# Designing an antibody Fv against CLEC2A

The target is C-type lectin domain family 2 member A (CLEC2A), from a laurasiatherian mammal.

Target sequence: MECPEKWIGARDKCFYFSDDTRNWTASRRFCSSQRSELAQIDTPEDMKFLKMCTGTSMHWIGLSRALGESWRWTDGATFNAWFEISGNGLFAFLNTDGVSSSRGLVDIKWICSKPRF

Starting Fv: VH: DVQLQESGPSLVKPSQTLSLTCSVTGDSDTYGFWSWIRKFPGNRLEYMGFVVPDGRTDYNPSLKSRISITRDTSKNQYYLDLNSVTTEDTATYYCANGDLDYWGQGTLVTVSA VL: DIVLTQSPATLSVTPGNSVSLSCRASQSVRSNLHWYQQKSHESPRLLIKYASFLDSGIPSRFSGSGSGTDFTLSINSVETEDFGMYFCQQSIQNPETFGGGTKLEIK

In silico complex, binder last:
Amino acid sequence: MECPEKWIGARDKCFYFSDDTRNWTASRRFCSSQRSELAQIDTPEDMKFLKMCTGTSMHWIGLSRALGESWRWTDGATFNAWFEISGNGLFAFLNTDGVSSSRGLVDIKWICSKPRF
Amino acid sequence: DVQLQESGPSLVKPSQTLSLTCSVTGDSDTYGFWSWIRKFPGNRLEYMGFVVPDGRTDYNPSLKSRISITRDTSKNQYYLDLNSVTTEDTATYYCANGDLDYWGQGTLVTVSA
Amino acid sequence: DIVLTQSPATLSVTPGNSVSLSCRASQSVRSNLHWYQQKSHESPRLLIKYASFLDSGIPSRFSGSGSGTDFTLSINSVETEDFGMYFCQQSIQNPETFGGGTKLEIK
Repeated sequence: MECPEKWIGARDKCFYFSDDTRNWTASRRFCSSQRSELAQIDTPEDMKFLKMCTGTSMHWIGLSRALGESWRWTDGATFNAWFEISGNGLFAFLNTDGVSSSRGLVDIKWICSKPRF
Repeated sequence: DVQLQESGPSLVKPSQTLSLTCSVTGDSDTYGFWSWIRKFPGNRLEYMGFVVPDGRTDYNPSLKSRISITRDTSKNQYYLDLNSVTTEDTATYYCANGDLDYWGQGTLVTVSA
Repeated sequence: DIVLTQSPATLSVTPGNSVSLSCRASQSVRSNLHWYQQKSHESPRLLIKYASFLDSGIPSRFSGSGSGTDFTLSINSVETEDFGMYFCQQSIQNPETFGGGTKLEIK
């Protein structure tokens, strides 16, 4: 299976890296319109690939939480905490030093993912 | 674009409750956090806390016994109540969005007998 | 609480010269460090988010650097509109805290 035009394949996933910036909810809405999710990062290989592609820019990923609750992927699965999410925010983004969180209102780039099939 | 404006009394007596309203215009924000920050005489800023869309809050521990931040989403308004004020609560009070990139104009509240 | 120590307290500069403002955290905040400008009679304005990323509309003469505990805000070729107070703020943990500020004034 090949990834759609403008999407980059890595292992079992296709990824889209935005050129534009949006808040988390608007970024999620874009990914949904492409029949995808904000980036699912399931393996260290996924993480390494995404860090290599994003350089020094901040990108929204598919993790959010309600205050005081566990992080969840946008597809509803519970995050099993295999990487650290720093900060006290509710929406996660990939940064140069790993995954951080914010309250989701800032406009930054985003990553979408979907299965490669 | 969002605009925030604080409103409420400019003078409060010691031991009373300081009550302020933040009115938000230009956007309805279902994922937004709304924060309160105050600036004391002498330019010291203190983050007071925030409220999330479902009404849950997270407060500065130093204020936890006296502070309440609430919201009315139908009016796009957010509220600060600070109980049992003293003259040391004299400050300019700001509301801001959760990532602090939009701030209100600020309102000076003086606590004086 | 994480204490953010800003230095110097006051910085006098002739327009056109470059300056650097320091913010030191009492423990690591990773890159969860933000910079604000506040001019007289105005509200704080976000300049730099997450250590090094300019907020929208901020002139490119502003830049931020650092990670962990030591952070710097740099202004290349200071303009007269840049005079005022500068604050750093951490968002890694509750309570979020601000530094004591650096006043940038005309020499």

The site centres on the target's strand S100 to S102 and the following loop, R103 to D107. Around them lie the E84 to N88 loop, a hydrophobic patch at M58 and F93, and a loop bearing L67 and E69.

Binder residues carry H: for the heavy chain or L: for the light chain, and target residues have no prefix. Numbering runs sequentially along each chain. Every structure and outcome here is computed, with nothing measured in a lab.

## Mutant 1

We substitute F to P at position H:33, in CDR-H1, where the phenylalanine rests against L90 and R103. This is predicted to make a tighter binder than the starting design.

Proline keeps R103 and trades L90 for L105. Its compact, rigid ring may fit better beside this target loop. The mutant becomes the current lead.

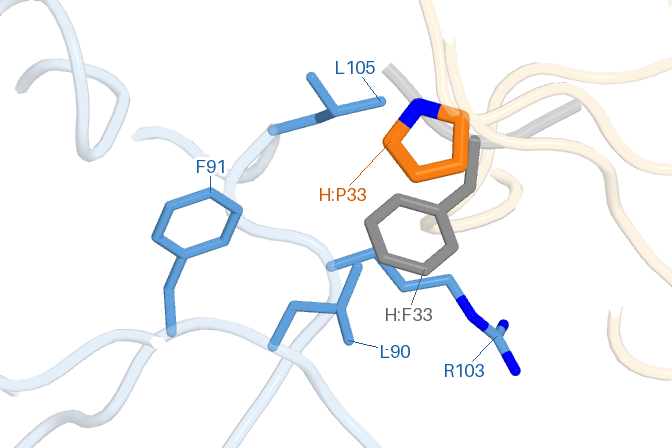
F to P at H:33 near L90, R103 and L105, with the old side chain gray, the new one orange and the target blue. Only one of the repeated predictions is pictured each time, with dashes for its possible hydrogen bonds; the text goes by what most predictions agree on, which may be fewer bonds.

## Mutant 2

We combine D to P at position H:99, in CDR-H3, with E to H at position L:96, in CDR-L3. The aspartate hydrogen-bonds to the backbone from R103 through V106, and the glutamate forms a salt bridge with R103. The prediction is a large loss in affinity.

No reliable complex emerges. Proline cannot supply those side-chain hydrogen bonds and histidine lacks the negative charge, so either could be responsible. The lead stands.

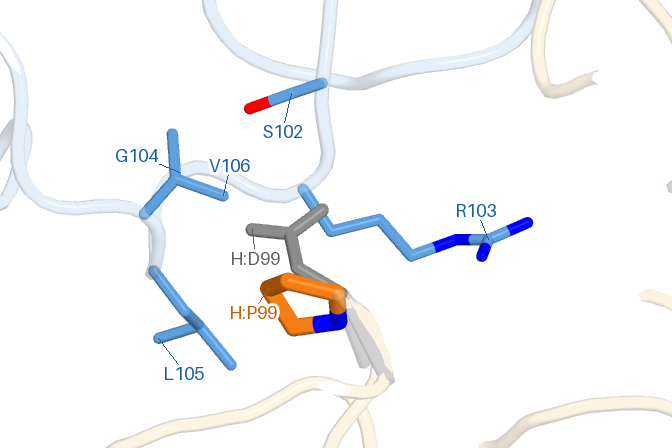
D to P at H:99, overlaid on the earlier pose beside S102 through V106.

## Mutant 3

The substitution is I to N at position L:92, in CDR-L3, where isoleucine only grazes G87 and N88. Relative to the current lead, the mutant is predicted to bind better.

The backbones of L:N92 and L:S91 now hydrogen-bond to the backbone of N88, and L:N94 also bonds to N88. Removing a branched hydrophobic side chain may let the whole loop settle closer. We carry L:N92 forward alongside H:P33.

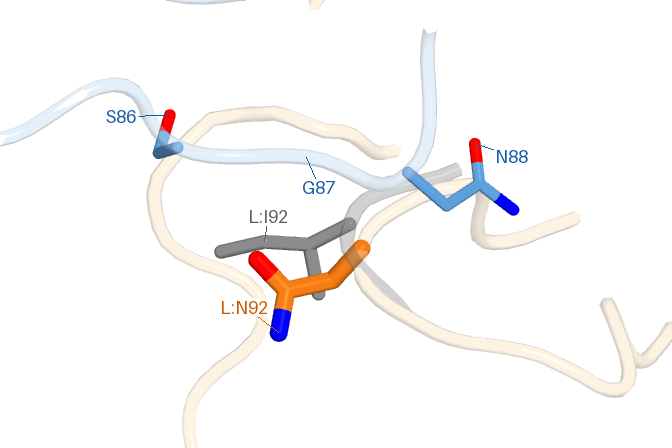
I to N at L:92, with S86, G87 and N88.

## Mutant 4

Next is F to I at position L:53, in CDR-L2, whose ring lies against T56 and M58. Predicted affinity goes down.

Isoleucine retains only M58. A flat ring may suit this surface better than a branched aliphatic group, and the lead keeps phenylalanine.

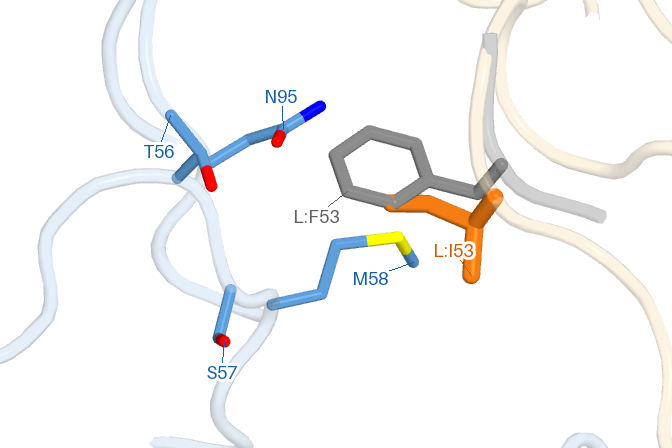
F to I at L:53, with T56, S57 and M58.

## Mutant 5

We pair S to L at position H:35, in CDR-H1, with R to V at position L:30, in CDR-L1. The serine scarcely reaches R103, while the arginine contacts S86 and forms a salt bridge with E84. Together they are expected to leave binding neither tighter nor looser.

Leucine remains marginal, and valine keeps S86 without the salt bridge. L:Y50 gains a hydrogen bond to the S101 backbone, while H:Y47, L:K49 and L:N94 lose contacts. The E84 bridge seems dispensable, though compensation is possible. Neither substitution is kept.

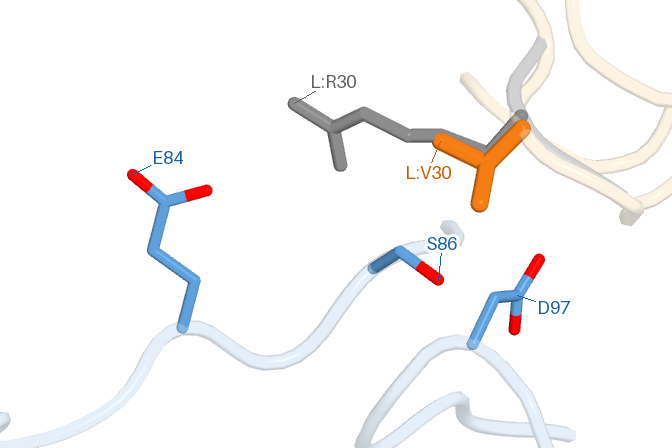
R to V at L:30, with E84, S86 and D97.

## Mutant 6

Here D to G at position H:58, in CDR-H2, accompanies Y to H at position L:50, in CDR-L2. The aspartate touches L67, and the tyrosine covers M58 and F93. The computed result is a large loss in affinity.

The binder cannot be placed with confidence, so the lead stays. Histidine may cover the hydrophobic patch poorly, or glycine may loosen its loop. We cannot separate these effects.

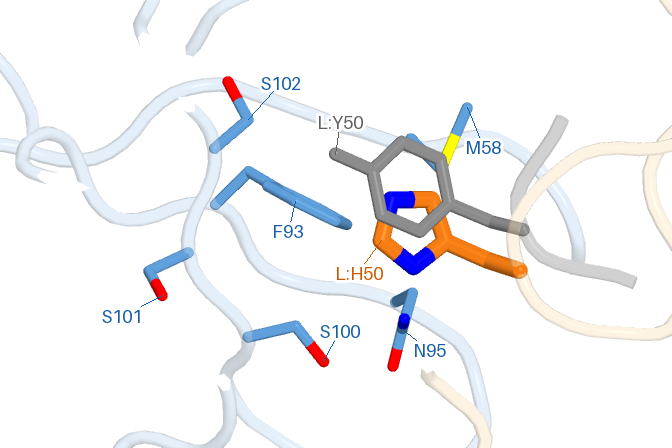
Y to H at L:50, with M58, F93 and S101.

## Mutant 7

We try P to E at position H:33 with F to Y at position L:53. Proline contacts R103 and L105, and phenylalanine contacts T56 and M58. This mutant is predicted to bind about as well as the current lead.

Glutamate forms a salt bridge with R103, and tyrosine keeps only M58. Hydrogen bonds appear at S101 and S102, but those from H:Y47 and H:G98 to R103 disappear. Gains and losses may cancel, and the pair is set aside.

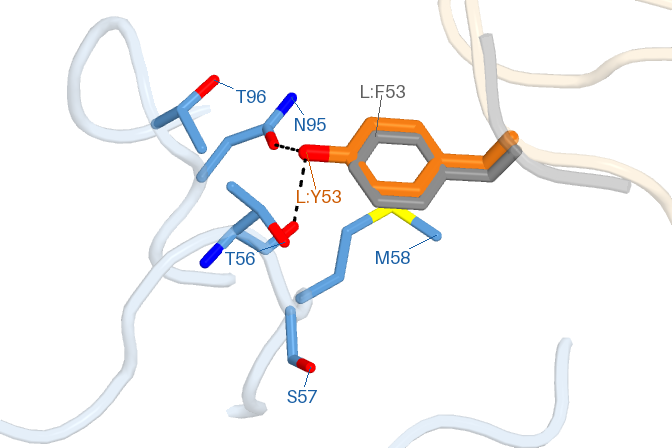
F to Y at L:53, with T56, M58 and N95.

## Mutant 8

Consider N to T at position L:32, in CDR-L1, where asparagine hydrogen-bonds to S86 and S100. Modelled affinity falls.

Threonine merely brushes S86 and G87, probably because it is too short to replace the amide. L:N92 gains a bond to the G87 backbone, but L:F53 loses T56 and L:N94 loses its bond to N88. Asparagine stays.

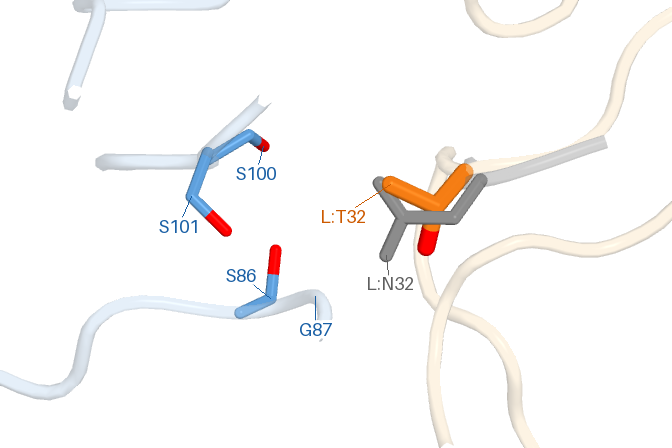
N to T at L:32, with S86, G87 and S100.

## Mutant 9

We combine D to Q at position H:101, in CDR-H3, with F to H at position L:53. The aspartate sits at the fringe of L105 and V106, and the phenylalanine meets T56 and M58. The pair is predicted to make a tighter binder.

Glutamine packs against V106, and histidine holds M58. L:Y50 bonds to the S101 backbone and L:E96 packs against N88, while L:N92 loses its backbone bond to N88. Closer contact at V106 and a smaller ring at L:53 are both plausible causes, but neither is isolated. Both substitutions join the lead.

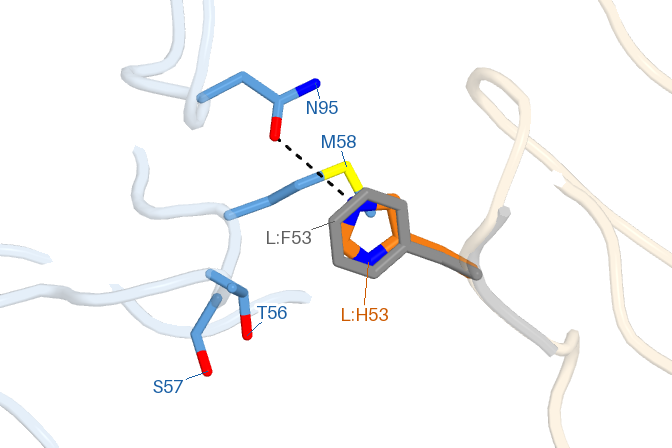
F to H at L:53, with T56, M58 and N95.

## Mutant 10

Now D to E at position H:29, in CDR-H1, comes with E to R at position L:96. The aspartate lightly touches N23 and L105, while the glutamate bonds to N88 and pairs with R103. A large loss in affinity is predicted.

No dependable binding arrangement is found. Placing a positive charge beside R103 is the likelier cause, consistent with mutant 2, although both mutants carry a second substitution. The lead is unchanged.

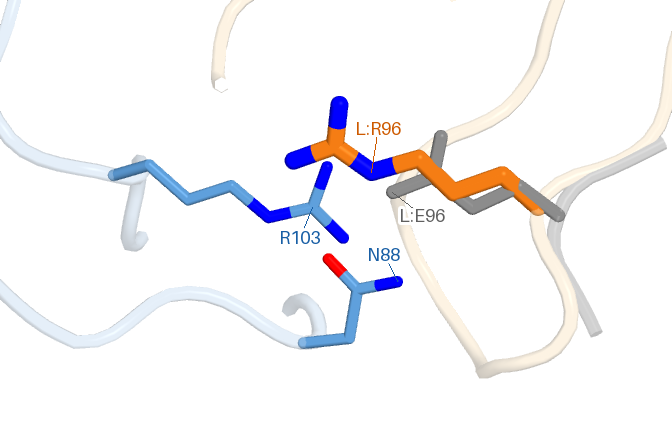
E to R at L:96, superimposed on the earlier pose with N88 and R103.

## Mutant 11

We make P to K at position H:33 and Y to T at position L:50. Proline rests on R103, while tyrosine covers M58 and F93 and bonds to the S101 backbone. Relative to the current lead, the mutant is expected to bind far worse.

Its placement is too uncertain to read contacts. Lysine may repel R103, and threonine probably leaves the hydrophobic patch uncovered. Either could explain the result, and neither is kept.

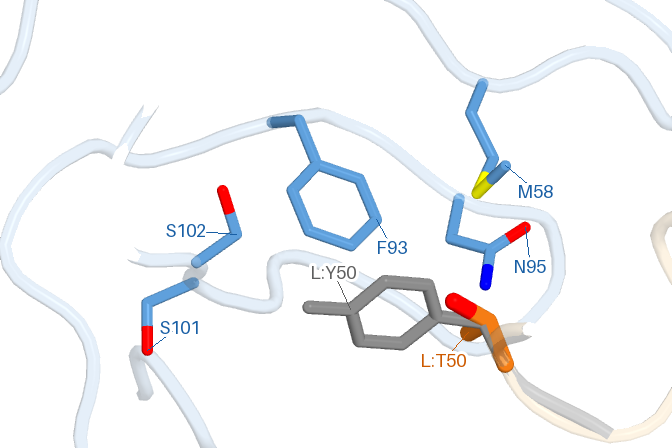
Y to T at L:50, placed on the earlier pose with M58, F93 and S101.

## Mutant 12

The substitution is R to S at position L:30, where arginine pairs with E84 and leans on S86. Expected affinity is essentially flat.

Serine only skims S86. L:N92 regains its backbone bond to N88, and H:D58 leaves L67. As in mutant 5, the E84 salt bridge appears to contribute little. The lead retains arginine.

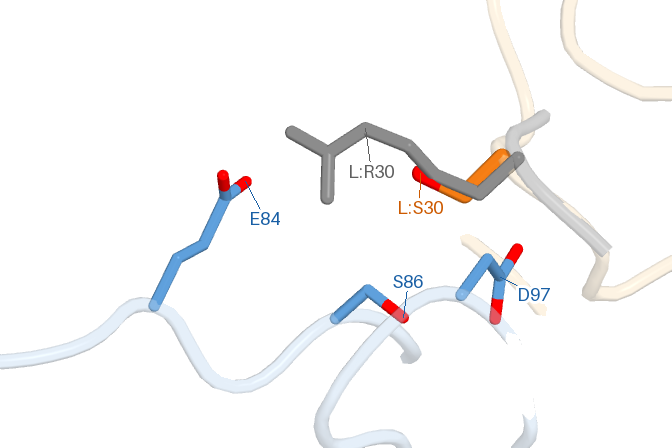
R to S at L:30, with E84, S86 and D97.

## Mutant 13

We try Q to K at position L:93, in CDR-L3, where glutamine makes only glancing contact with N88. Modelled binding is neither tighter nor looser.

Lysine is just as peripheral, so its charge apparently finds no partner. The lead stands.

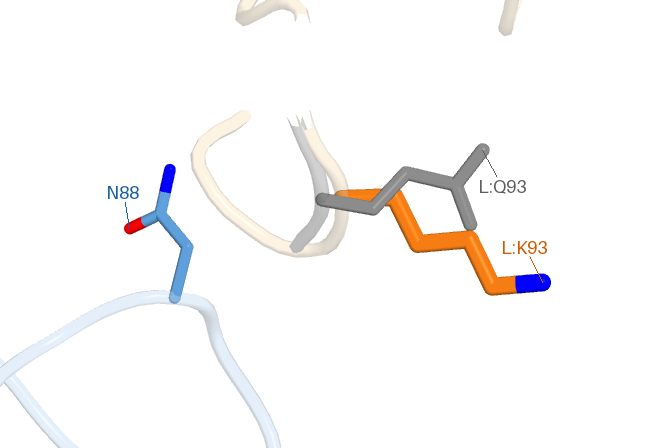
Q to K at L:93, beside N88.

## Mutant 14

Next is Q to F at position L:93, again replacing the glutamine that grazes N88. There is no real change in computed affinity.

The ring hardly reaches N88, suggesting it has little to pack against. Elsewhere, hydrogen bonds form to S102 and G87 while the bond to S101 is lost. Glutamine stays.

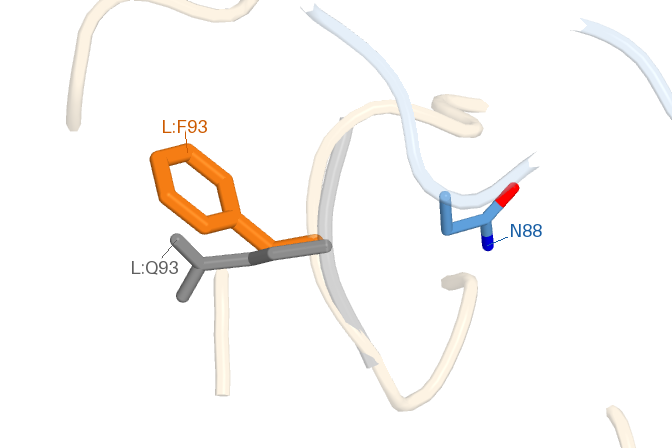
Q to F at L:93, beside N88.

## Mutant 15

We substitute N to S at position L:92. In the current lead, this asparagine only brushes S86, G87 and N88. The mutant is predicted to bind about the same.

Serine lightly touches G87 and N88. This suggests that mutant 3 benefits from replacing isoleucine with a small polar residue, without needing the amide itself. We keep asparagine.

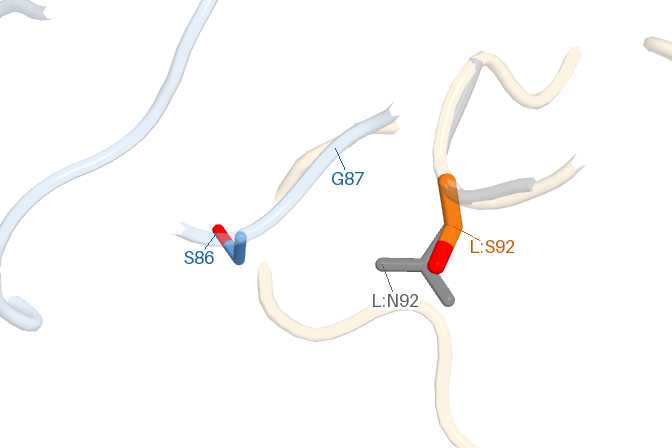
N to S at L:92, with S86 and G87.

## Mutant 16

We pair D to Q at position H:29 with Q to H at position L:93. The aspartate skims N23 and L105, and the glutamine skims N88. Predicted affinity holds level.

Both replacements remain at the margin, which probably explains the tolerance. L:N92 gains a bond to the G87 backbone, and H:D58 loses L67. Neither substitution is adopted.

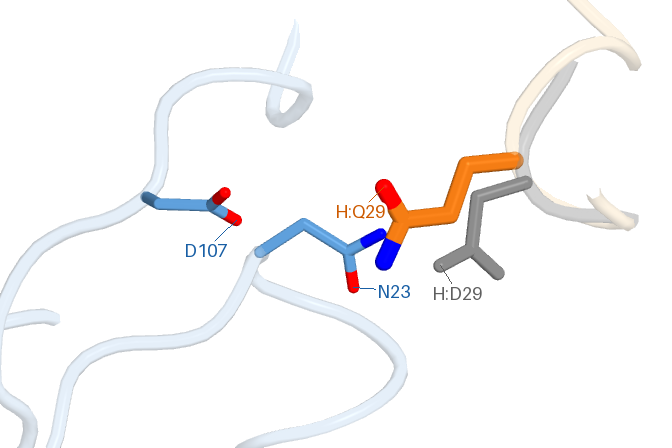
D to Q at H:29, with N23 and D107.

## Mutant 17

Consider K to Q at position L:49, a framework residue lying against M58 and V106. This is expected to leave binding about as tight as before.

Glutamine keeps only a faint contact with V106. H:Q101 loses V106, while L:Y50 gains packing against S102. The lost contacts may be minor or compensated, and the lead keeps lysine.

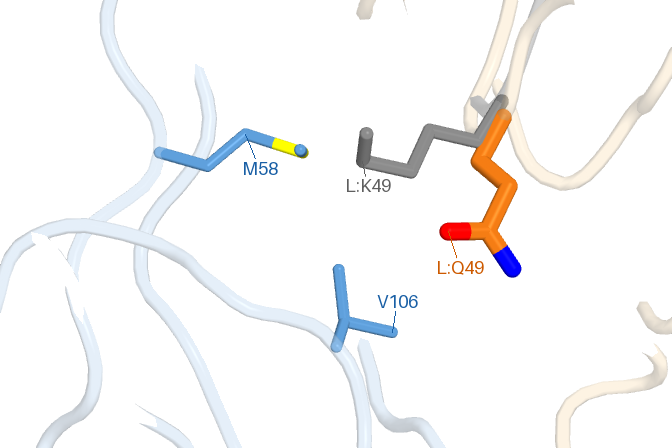
K to Q at L:49, with M58 and V106.

## The resulting design

The overall best is mutant 9, which is predicted to bind far better than the starting Fv, with a confidently modelled interface. It carries F to P at H:33, D to Q at H:101, F to H at L:53 and I to N at L:92.

Final Fv: VH: DVQLQESGPSLVKPSQTLSLTCSVTGDSDTYGPWSWIRKFPGNRLEYMGFVVPDGRTDYNPSLKSRISITRDTSKNQYYLDLNSVTTEDTATYYCANGDLQYWGQGTLVTVSA VL: DIVLTQSPATLSVTPGNSVSLSCRASQSVRSNLHWYQQKSHESPRLLIKYASHLDSGIPSRFSGSGSGTDFTLSINSVETEDFGMYFCQQSNQNPETFGGGTKLEIK

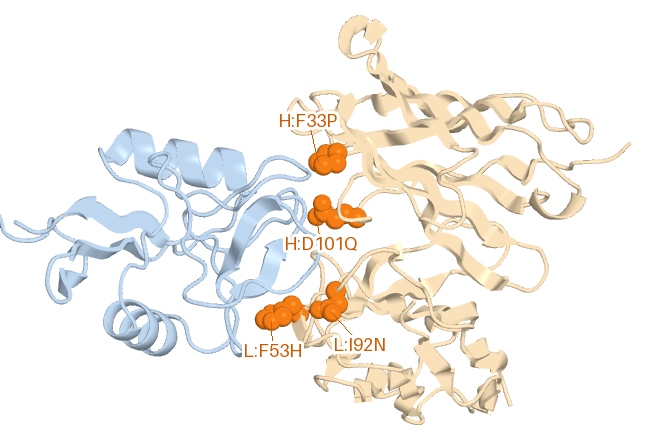
The whole final complex, with the target pale blue, the binder pale orange and side chains that differ from the start as orange spheres.

## What this target wants

Around R103, the predictions favor acidic partners: H:D99 to hydrogen-bond with the backbone from R103 through V106, and L:E96 to pair with the arginine and reach N88. Nearby, they prefer compact proline to phenylalanine at H:33. H:F50 and H:R56 contact L67, with H:R56 also pairing with E69, though neither is tested.

At M58 and F93, they favor rings: tyrosine at L:50 and a flat side chain at L:53, where histidine does best in combination with H:Q101. Along S86 to N88, they favor asparagine at L:32 and a small polar residue at L:92. Positions H:29, L:30, L:49 and L:93 tolerate the substitutions seen in the neutral mutants but offer no predicted gain.

The predictions argue against isoleucine at L:53 or L:92 and threonine at L:32. The largest predicted losses all come from paired substitutions, so individual blame is an inference, but they advise against removing H:D99, L:E96 or L:Y50, or bringing positive charge close to R103.